# Reading an antibody interface with an XRE family regulator

The starting design is an antibody Fv that sits against a helix and its adjoining loops in an XRE family transcriptional regulator from Paenibacillaceae.

Target: MSLGSRIKELRLKRNFTQQDMADRLTMGRSNFGHIENDRVTPTSEDLQTLADILKTSTDYLLGRTDDPEQINSRNGIEDTPEIRAIQRAARNMSSNDQKKMLNMIKAAFEEAFSEDD

Starting design: VH: EVQLQESGPSLVKPSQTLSLTCSVTGDSISDGFWSWIRKFPGNKLEYMGYIFGSRNPNYHPSLKSRISITRDTSKNQHYLQLSSVTTEDTATYYCANGGFVYWGEGTLVTVSA VL: DIVLTQSPATLSVTPGDSVSLSCRASQSVDEFLHWYQQKSHESPRLLIKYWEQLDSGIPSRFSGSGSGTDFTLSINSVETEDFGMYFCQQNEGFWITFGGGTKLEIK

The two are predicted to dock like this:
């Protein structure tokens, strides 16, 4: 299934109209319709907002999994606003600064880390 | 405008497979979100699962090993099969559009020896 | 799955009374709480969608209120055609669930 079809599936599951989705995304209904019909690719920001609204993962919407419930998968990291902020910060860091951040996190949250970390 | 009608046997023996048909008029099932819901004696409602498009249906985990939802777009019908039934599967079975705007009339299925 | 607990199980009233039916969710369902009426030998009929919005053609004596986990369906001045079963339903979770229902019956 395409990105637009997966969006439509989950929109209909929520009983949302295209206008309801457009309002939540702060866009025009025709623009949302183009996304749902695979004529326009959503931005990364809009894709995250879509996943939040539809209570699913960006992995499901992008077709990386066929499991639409995979928000709290035991096999993956939860996609929370806090986790996204940490990932964004890490992308702006050098390898050395990433190591420093990891050491700080380990020191503060030792219970979360194993010897393999 | 959209109408849904369930059909199938009203009596099924334990251990057999319950098979129901939902006939849809007034819209095509090809692009729709089509659900099965059942209402037990005592008025408890249970959402069983759905099918959307041509991909695999989604089944509630409590029924996953026993349930099958399929469709035939040329007949504009979708189907429920529930295997290995017991008397606890006695219920009124409804098909519904995913928006819950259109419900079928429901069909009572009794599981009895 | 999200559990919806309706109370009371039965309400016995005289036409003209005003009533309130309760639905409590085991976790927040945001705006995704809906109310249905079901009369004997009929399919469920949507009354209130998104906790407070009357569906098209539903009389204004019906209203919905609440938030998060606690929701109320109110019927102002019950009419004889209002007797029957009332269910709440949520679609916040991946799996749709329903409340156990409240039977509204004539006293």
């Amino acid at each position: 299934m395409s990105l637009g079809s997966r969006i439509k599936e989950l929109r209909l599951k929520r009983n949302f109209t295209q206008q309801d989705m457009a309002d939540r995304l702060t866009m025009g209904r025709s623009n949302f319709g183009h996304i749902e019909n695979d004529r326009v690719t959503p931005t990364s920001e809009d894709l995250q907002t879509l996943a939040d609204i539809l209570k699913t993962s960006t992995d499901y919407l992008l077709g990386r999994t066929d499991d639409p419930e995979q928000i709290n998968s035991r096999n993956g990291i939860e996609d929370t606003p806090e986790i996204r902020a940490i990932q964004r910060a890490a992308r702006n860091m050098s390898s050395n600064d990433q190591k420093k951040m990891l050491n700080m996190i380990k020191a503060a949250f030792e219970e979360a880390f194993s010897e393999d970390d | 405008e959209v109408q849904l009608q369930e059909s199938g046997p009203s009596l099924v023996k334990p251990s057999q497979t319950l098979s129901l048909t939902c006939s849809v008029t007034g819209d095509s099932i090809s692009d729709g979100f089509w659900s099965w819901i059942r209402k037990f004696p005592g008025n408890k409602l249970e959402y069983m699962g759905y099918i959307f498009g041509s991909r695999n249906p989604n089944y509630h985990p409590s029924l996953k090993s026993r349930i099958s939802i399929t469709r035939d777009t040329s007949k504009n019908q979708h189907y429920l099969q529930l295997s290995s039934v017991t008397t606890e599967d006695t219920a009124t079975y409804y098909c519904a559009n995913g928006g819950f705007v259109y419900w079928g009339e429901g069909t009572l299925v009794t599981v009895s020896a | 799955d999200i559990v919806l607990t309706q109370s009371p199980a039965t309400l016995s009233v005289t036409p003209g009374d005003s009533v309130s039916l309760s639905c409590r969710a085991s976790q927040s369902v945001d705006e995704f709480l809906h109310w249905y009426q079901q009369k004997s030998h009929e399919s469920p009929r949507l009354l209130i969608k998104y906790w407070e919005q009357l569906d098209s053609g539903i009389p204004s004596r019906f209203s919905g209120s609440g938030s998060g986990t606690d929701f109320t369906l109110s019927i102002n001045s019950v009419e004889t055609e209002d007797f029957g079963m009332y269910f709440c339903q949520q679609n916040e979770g991946f799996w749709i669930t329903f409340g156990g229902g409240t039977k509204l019956e004539i006293k």

All structures and effects on binding are computed, not measured. Numbering runs sequentially along each chain, with binder residues marked heavy or light.

Heavy Phe33, Tyr50 and Phe52 cover the target helix around Glu9, Leu12 and Lys13. Light CDR-L3 hydrogen-bonds to target Lys13 and Arg14, while light Asp30 and Glu31 pair with target Lys55 and Arg24, respectively. Each design is compared with its parent, the best so far.

## Design 1: heavy Phe33→Leu + light Ile96→Asp

Q: Does heavy Phe33→Leu + light Ile96→Asp improve predicted recognition of the target?

A: Yes, greatly, and this becomes the parent. In CDR-H1, heavy Leu33 keeps phenylalanine's contacts with target Leu12 and Lys13 and adds Glu9. In CDR-L3, light Asp96 forms a salt bridge with target Lys13, where isoleucine had no steady partner. Pairing that charge plausibly helps, though either replacement could contribute.

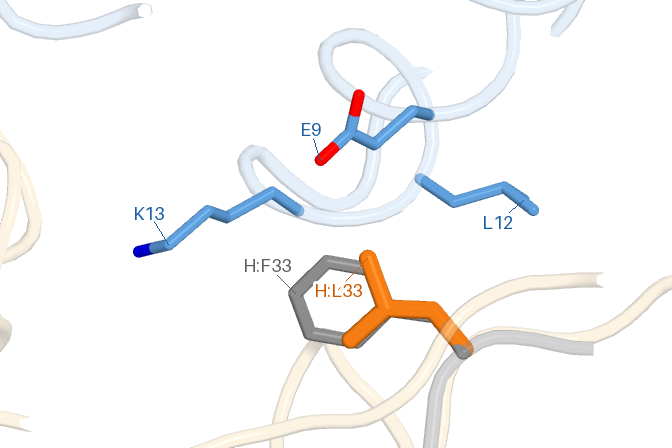
Heavy Phe33→Leu beside target Glu9, Leu12 and Lys13, with the old side chain gray, the new one orange and target residues blue. Only one of the repeated predictions is pictured each time, with dashes for its possible hydrogen bonds; the text counts only contacts that most of the models share.

## Design 2: light Glu31→Asp + Gln53→Thr + Glu92→Tyr

Q: Is light Glu31→Asp + Gln53→Thr + Glu92→Tyr predicted to weaken or strengthen association?

A: It strengthens it, and all three carry forward. The shorter light Asp31 still pairs with target Arg24, and light position 53 remains without steady contact. Light Tyr92 gives up a salt bridge to target Lys55 and a backbone bond to Arg14, instead lying against Lys55, as light Phe32 now does. Lysine's long hydrocarbon stem may suit aromatic neighbors.

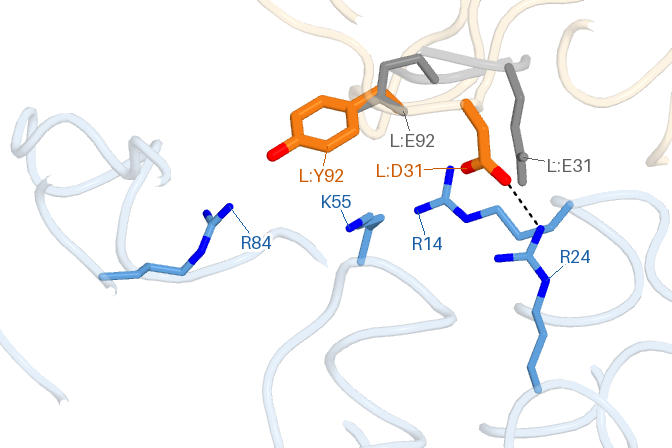
Light Glu92→Tyr + Glu31→Asp with target Arg14, Arg24, Lys55 and Arg84.

## Design 3: heavy Asp31→Ser + Phe52→Arg

Q: Does modelled binding survive heavy Asp31→Ser + Phe52→Arg intact?

A: No, it weakens sharply, and the parent stays. In CDR-H2, heavy Arg52 gains a salt bridge to target Glu9 but abandons Lys8 and Leu12, which phenylalanine covered. Heavy Ser31 loses only marginal contacts, so the missing hydrophobic cover is the likelier cause.

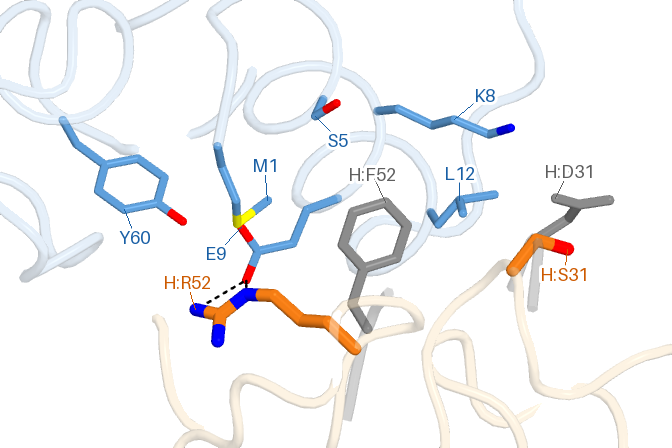
Heavy Phe52→Arg + Asp31→Ser with target Met1, Lys8, Glu9 and Leu12.

## Design 4: heavy Leu33→Ile + heavy Tyr50→Asp + light Tyr50→Ile

Q: Briefly, what is predicted for heavy Leu33→Ile + heavy Tyr50→Asp + light Tyr50→Ile?

A: Much poorer binding, so none is kept. Heavy Ile33 no longer reaches target Lys13. Heavy Asp50 loses tyrosine's hydrogen bond to target Glu9 and its contact with Lys13. Light Ile50 still meets target Phe16 but has no hydroxyl for the Arg14 backbone. These losses cannot be weighed separately.

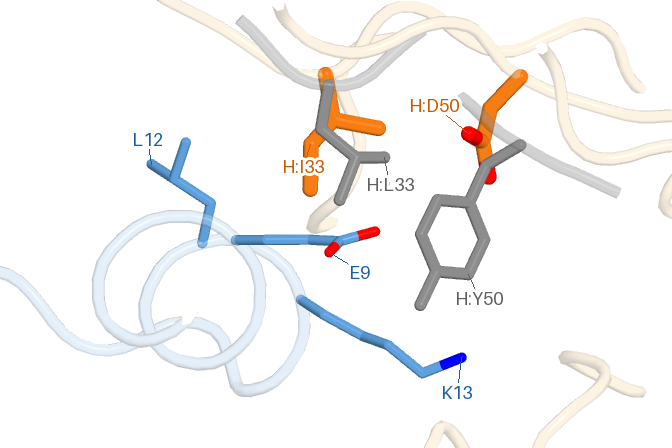
Heavy Leu33→Ile + Tyr50→Asp with target Glu9, Leu12 and Lys13.

## Design 5: heavy Gly99→Val + light Asp31→Gly

Q: Is heavy Gly99→Val + light Asp31→Gly expected to bind more tightly or more loosely than the parent?

A: Far more loosely, and it is set aside. Heavy Val99 rests against target Asn15, which glycine only grazed, but light Gly31 forfeits the Arg24 salt bridge. Both the missing charge and added bulk in CDR-H3 could matter.

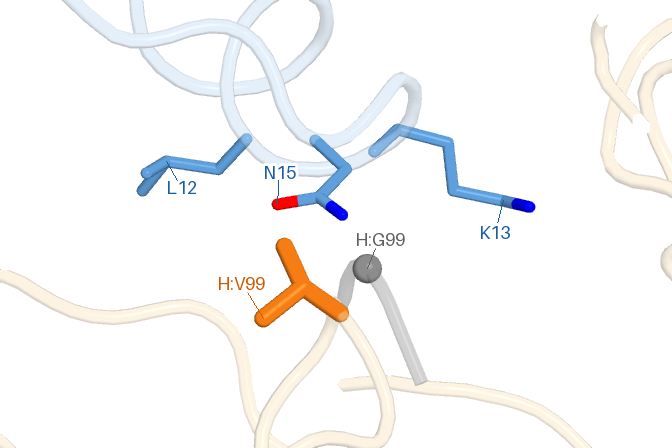
Heavy Gly99→Val with target Leu12, Lys13 and Asn15.

## Design 6: heavy Tyr50→Asn + light Asn91→Leu

Q: Does heavy Tyr50→Asn + light Asn91→Leu confer better predicted recognition?

A: No, recognition worsens greatly, and the parent stands. Light Leu91 keeps its backbone bond to target Arg14 and adds side-chain contact. Heavy Asn50, however, loses target Glu9 and only brushes Lys13, probably being too short to substitute for tyrosine.

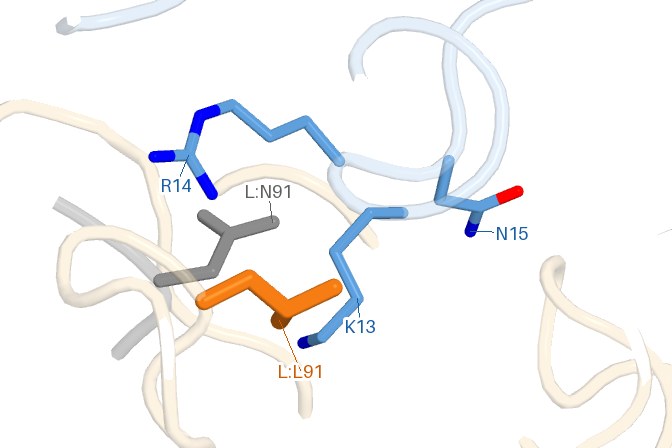
Light Asn91→Leu with target Lys13, Arg14 and Asn15.

## Design 7: heavy Arg55→Gly + light Phe32→Tyr

Q: Does heavy Arg55→Gly + light Phe32→Tyr weaken or strengthen the modelled association?

A: It weakens it greatly and is dropped. Glycine removes heavy Arg55's contacts with target Met1, Glu9 and Tyr60, and heavy Leu33 and Tyr50 also lose Glu9. Light Tyr32 gains a hydrogen bond to the target Ile53 backbone but leaves Phe16. The broad retreat from Glu9 may be the greater cost.

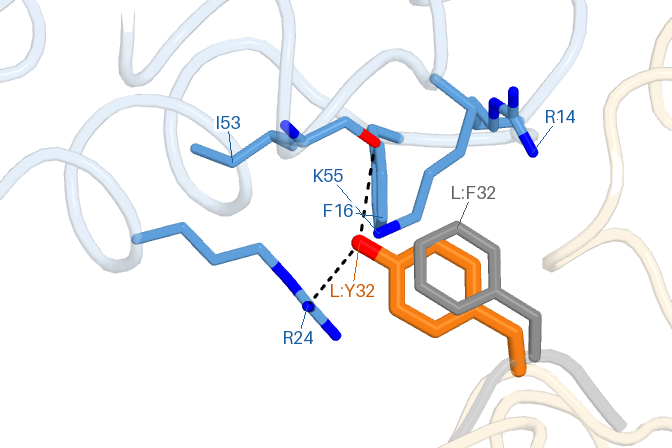
Light Phe32→Tyr with target Phe16, Ile53 and Lys55.

## Design 8: heavy Arg55→Glu + Asn58→Tyr

Q: Does predicted binding survive heavy Arg55→Glu + Asn58→Tyr?

A: Yes, about unchanged, so the parent remains. Heavy Glu55 retains only target Met1. Heavy Tyr58 trades a hydrogen bond to target Glu9 for one to the Asp66 backbone and contact with Pro68. Gains along this loop may offset the losses.

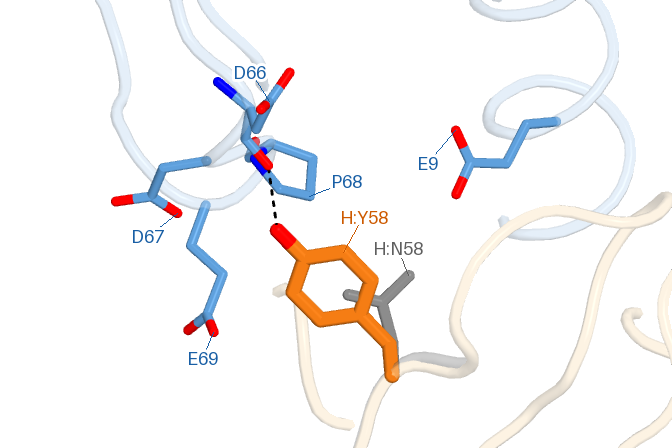
Heavy Asn58→Tyr with target Glu9, Asp66 and Pro68, the old binder laid onto the new pose.

## Design 9: heavy Arg55→Glu + light Asp31→Glu + light Asn91→Asp

Q: In short, how does heavy Arg55→Glu + light Asp31→Glu + light Asn91→Asp affect computed binding?

A: It impairs it, and nothing carries forward. Heavy Glu55 has no steady contact, and light Glu31 misses target Arg24 despite retaining the charge. Light Asp91 merely preserves the backbone bond to target Arg14. Salt bridges are lost with no visible compensation.

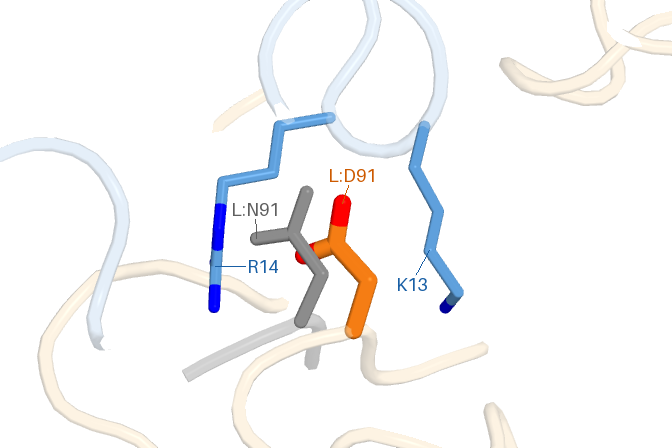
Light Asn91→Asp with target Lys13 and Arg14.

## Design 10: light Asp30→Glu + Phe32→Tyr

Q: Should light Asp30→Glu + Phe32→Tyr give tighter or looser predicted binding than the parent?

A: Tighter, making this the new parent. In CDR-L1, light Glu30 maintains the salt bridge to target Lys55. Light Tyr32 bonds to the target Ile53 backbone, this time keeping both Phe16 and Lys55. Heavy Gly99 gains a backbone bond with target Leu12, while heavy Asn58 loses Glu9. The result suggests that tyrosine alone was not design 7's problem.

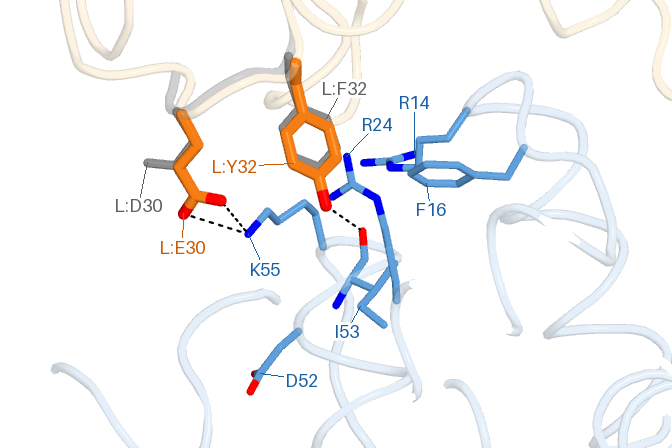
Light Phe32→Tyr + Asp30→Glu with target Phe16, Ile53 and Lys55.

## Design 11: light Tyr32→Leu + Tyr92→Asp

Q: Does light Tyr32→Leu + Tyr92→Asp improve modelled recognition?

A: No, it is far worse, and both tyrosines stay. Light Leu32 keeps target Phe16 but loses Ile53 and Lys55. Light Asp92 replaces ring contact with salt bridges to target Arg14 and Lys55. Extra charge pairing apparently cannot make up for the rings.

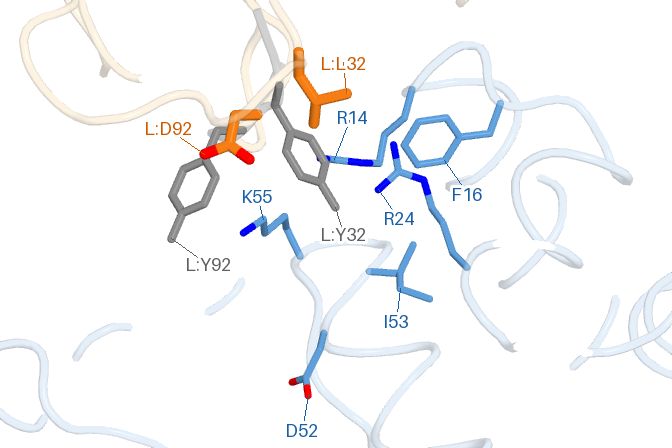
Light Tyr32→Leu + Tyr92→Asp with target Arg14, Phe16, Ile53 and Lys55.

## Design 12: heavy Gly53→Asn + Arg55→Glu

Q: Is heavy Gly53→Asn + Arg55→Glu expected to weaken or strengthen association?

A: Neither, so the parent is retained. Heavy Asn53 just grazes target Met1, and heavy Glu55 loses all of arginine's contacts. Heavy Asn56 and Asn58 now hydrogen-bond to target Glu9, suggesting that neighbors can take over.

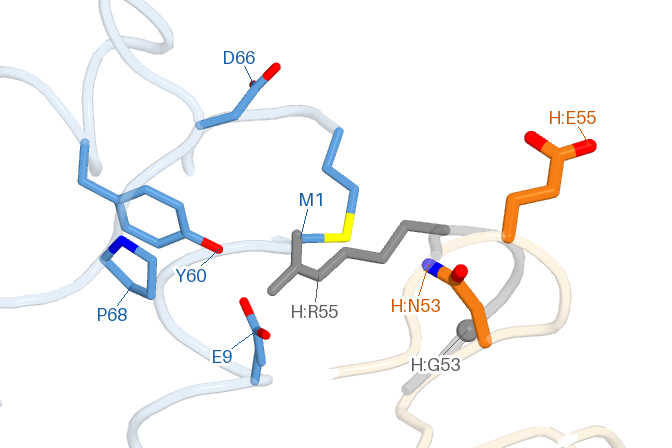
Heavy Arg55→Glu + Gly53→Asn with target Met1, Glu9 and Tyr60.

## Design 13: heavy Gly99→Tyr + light Tyr32→Arg + light Asp96→Glu

Q: Does computed binding hold up after heavy Gly99→Tyr + light Tyr32→Arg + light Asp96→Glu?

A: No, it weakens, and the parent stays. Heavy Tyr99 exchanges the backbone bond with target Leu12 for contacts with Arg11, Leu12 and Thr17. Light Glu96 still pairs with target Lys13. Light Arg32 keeps the Ile53 bond but loses Phe16 and brings positive charge near target Arg24 and Lys55, a likely source of repulsion.

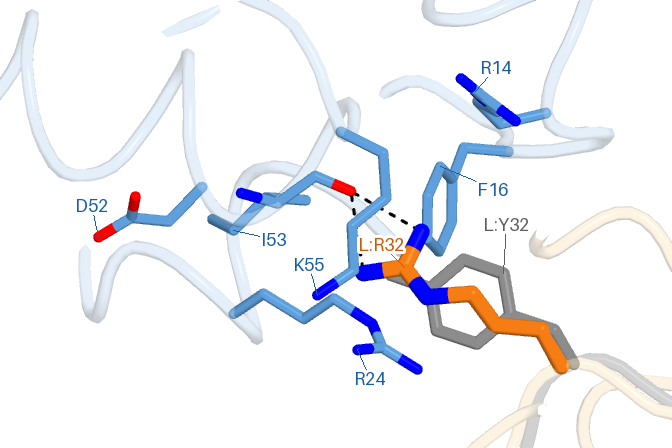
Light Tyr32→Arg with target Phe16, Arg24, Ile53 and Lys55.

## Design 14: light Asp31→Glu + Phe94→Tyr + Asp96→Leu

Q: Briefly, what does light Asp31→Glu + Phe94→Tyr + Asp96→Leu do to predicted binding?

A: It impairs it severely and is discarded. Light Tyr94 reproduces phenylalanine's contacts with target Lys13, Pro68 and Glu69. Light Glu31 again misses target Arg24, and uncharged light Leu96 hardly reaches Lys13. The lost salt bridges probably explain the decline.

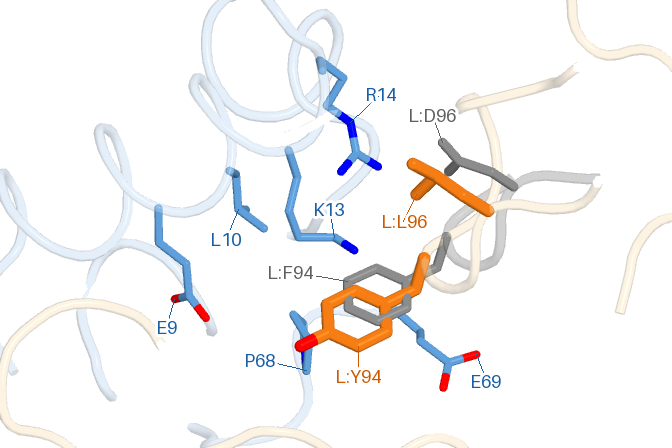
Light Phe94→Tyr + Asp96→Leu with target Lys13, Pro68 and Glu69.

## Design 15: heavy Phe52→Lys + Gly99→Asn

Q: Is heavy Phe52→Lys + Gly99→Asn predicted to bind more tightly or more loosely than the parent?

A: Much more loosely, so neither is adopted. Heavy Lys52 pairs with target Glu9 but uncovers Met1, Lys8 and Leu12. Heavy Asn99 hydrogen-bonds to target Asn15 instead of the Leu12 backbone. As in design 3, a salt bridge seems a poor exchange for the ring.

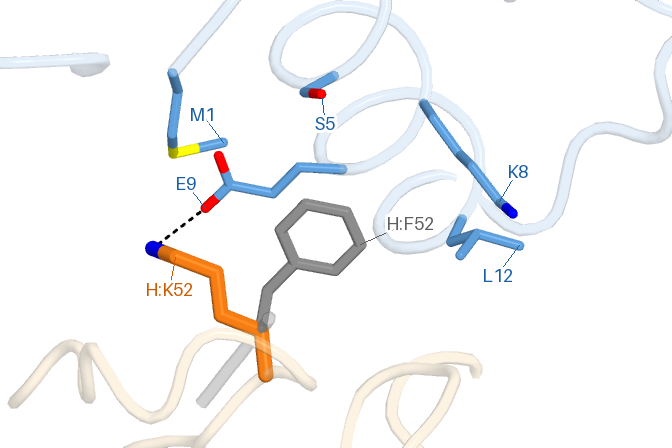
Heavy Phe52→Lys with target Met1, Lys8, Glu9 and Leu12.

## Design 16: heavy Tyr50→Asp + light Phe94→Asn

Q: Does heavy Tyr50→Asp + light Phe94→Asn bring better computed recognition?

A: No, it worsens, leaving the parent in place. Heavy Asp50 forms a salt bridge with target Lys13 but loses Glu9. Light Asn94 keeps its backbone bond to target Lys13 while shedding the ring's contacts with Lys13, Pro68 and Glu69. Both small side chains probably leave too much surface uncovered.

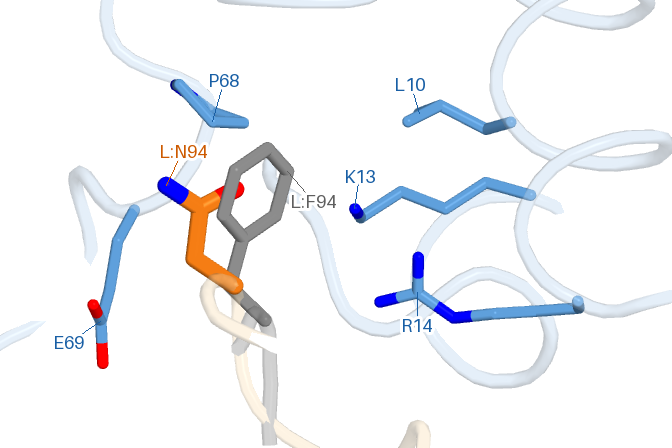
Light Phe94→Asn with target Lys13, Pro68 and Glu69.

## Design 17: light Tyr32→Ser + Asn91→Asp

Q: Does light Tyr32→Ser + Asn91→Asp weaken or strengthen the predicted association?

A: It weakens it and is not kept. Light Asp91 still hydrogen-bonds to target Arg14, through its own backbone. Light Ser32 loses target Phe16 and Ile53 and only skims Lys55. A hydroxyl apparently needs the ring's reach here.

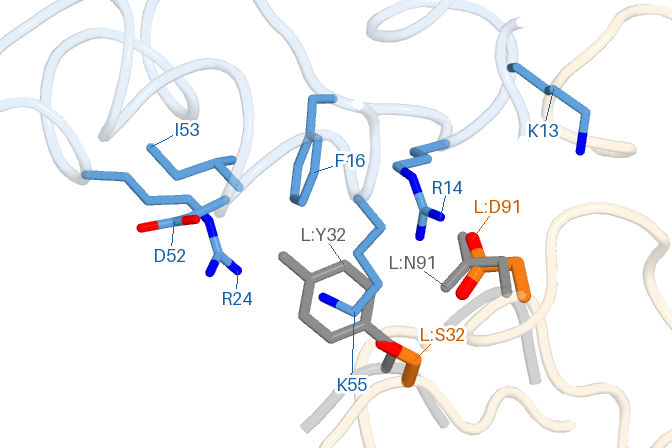
Light Tyr32→Ser + Asn91→Asp with target Arg14, Phe16, Ile53 and Lys55.

## Design 18: heavy Tyr50→Lys + light Trp95→Lys

Q: Does modelled binding come through heavy Tyr50→Lys + light Trp95→Lys intact?

A: No, it weakens, and the parent stands. Light Lys95 turns a hydrogen bond with target Glu69 into a salt bridge. Heavy Lys50 loses target Glu9 despite their opposite charges and scarcely meets Lys13, so the missing tyrosine is again a likely cause.

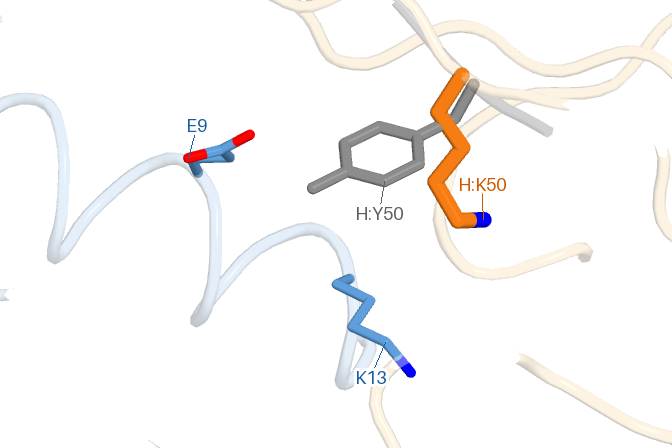
Heavy Tyr50→Lys with target Glu9 and Lys13.

## The best design and what the target wants

Design 10 is the best overall, with a confidently modelled interface and far better predicted binding than the start. It carries heavy Phe33→Leu and light Asp30→Glu + Glu31→Asp + Phe32→Tyr + Gln53→Thr + Glu92→Tyr + Ile96→Asp.

Final design: VH: EVQLQESGPSLVKPSQTLSLTCSVTGDSISDGLWSWIRKFPGNKLEYMGYIFGSRNPNYHPSLKSRISITRDTSKNQHYLQLSSVTTEDTATYYCANGGFVYWGEGTLVTVSA VL: DIVLTQSPATLSVTPGDSVSLSCRASQSVEDYLHWYQQKSHESPRLLIKYWETLDSGIPSRFSGSGSGTDFTLSINSVETEDFGMYFCQQNYGFWDTFGGGTKLEIK

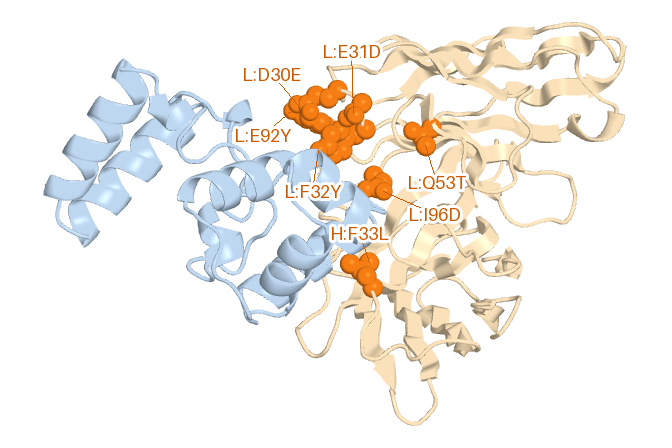
The final complex, target pale blue and binder pale orange, with side chains that differ from the start as orange spheres.

Because replacements come in groups, individual preferences are inferences. Over target Glu9, Leu12 and Lys13, the predictions favor broad cover from heavy Leu33, Tyr50 and Phe52, with a small glycine at heavy 99. Heavy Arg55 seems replaceable when neighbors supply other contacts.

On the light chain, they favor acids at 30, 31 and 96 facing target Lys55, Arg24 and Lys13, respectively, with aspartate preferred at 31. They also favor rings: light Tyr32 and Tyr92 against target Lys55, light Tyr50 beside target Phe16, and light Phe94 across target Lys13 and Pro68. Tyrosine's hydroxyl lets light 32 and 50 bond to the target backbone.

The predictions disfavor shrinking these rings, trading them for charged side chains even when a salt bridge forms, stripping the acid from light 31 or 96, and placing positive charge near target Arg24 and Lys55.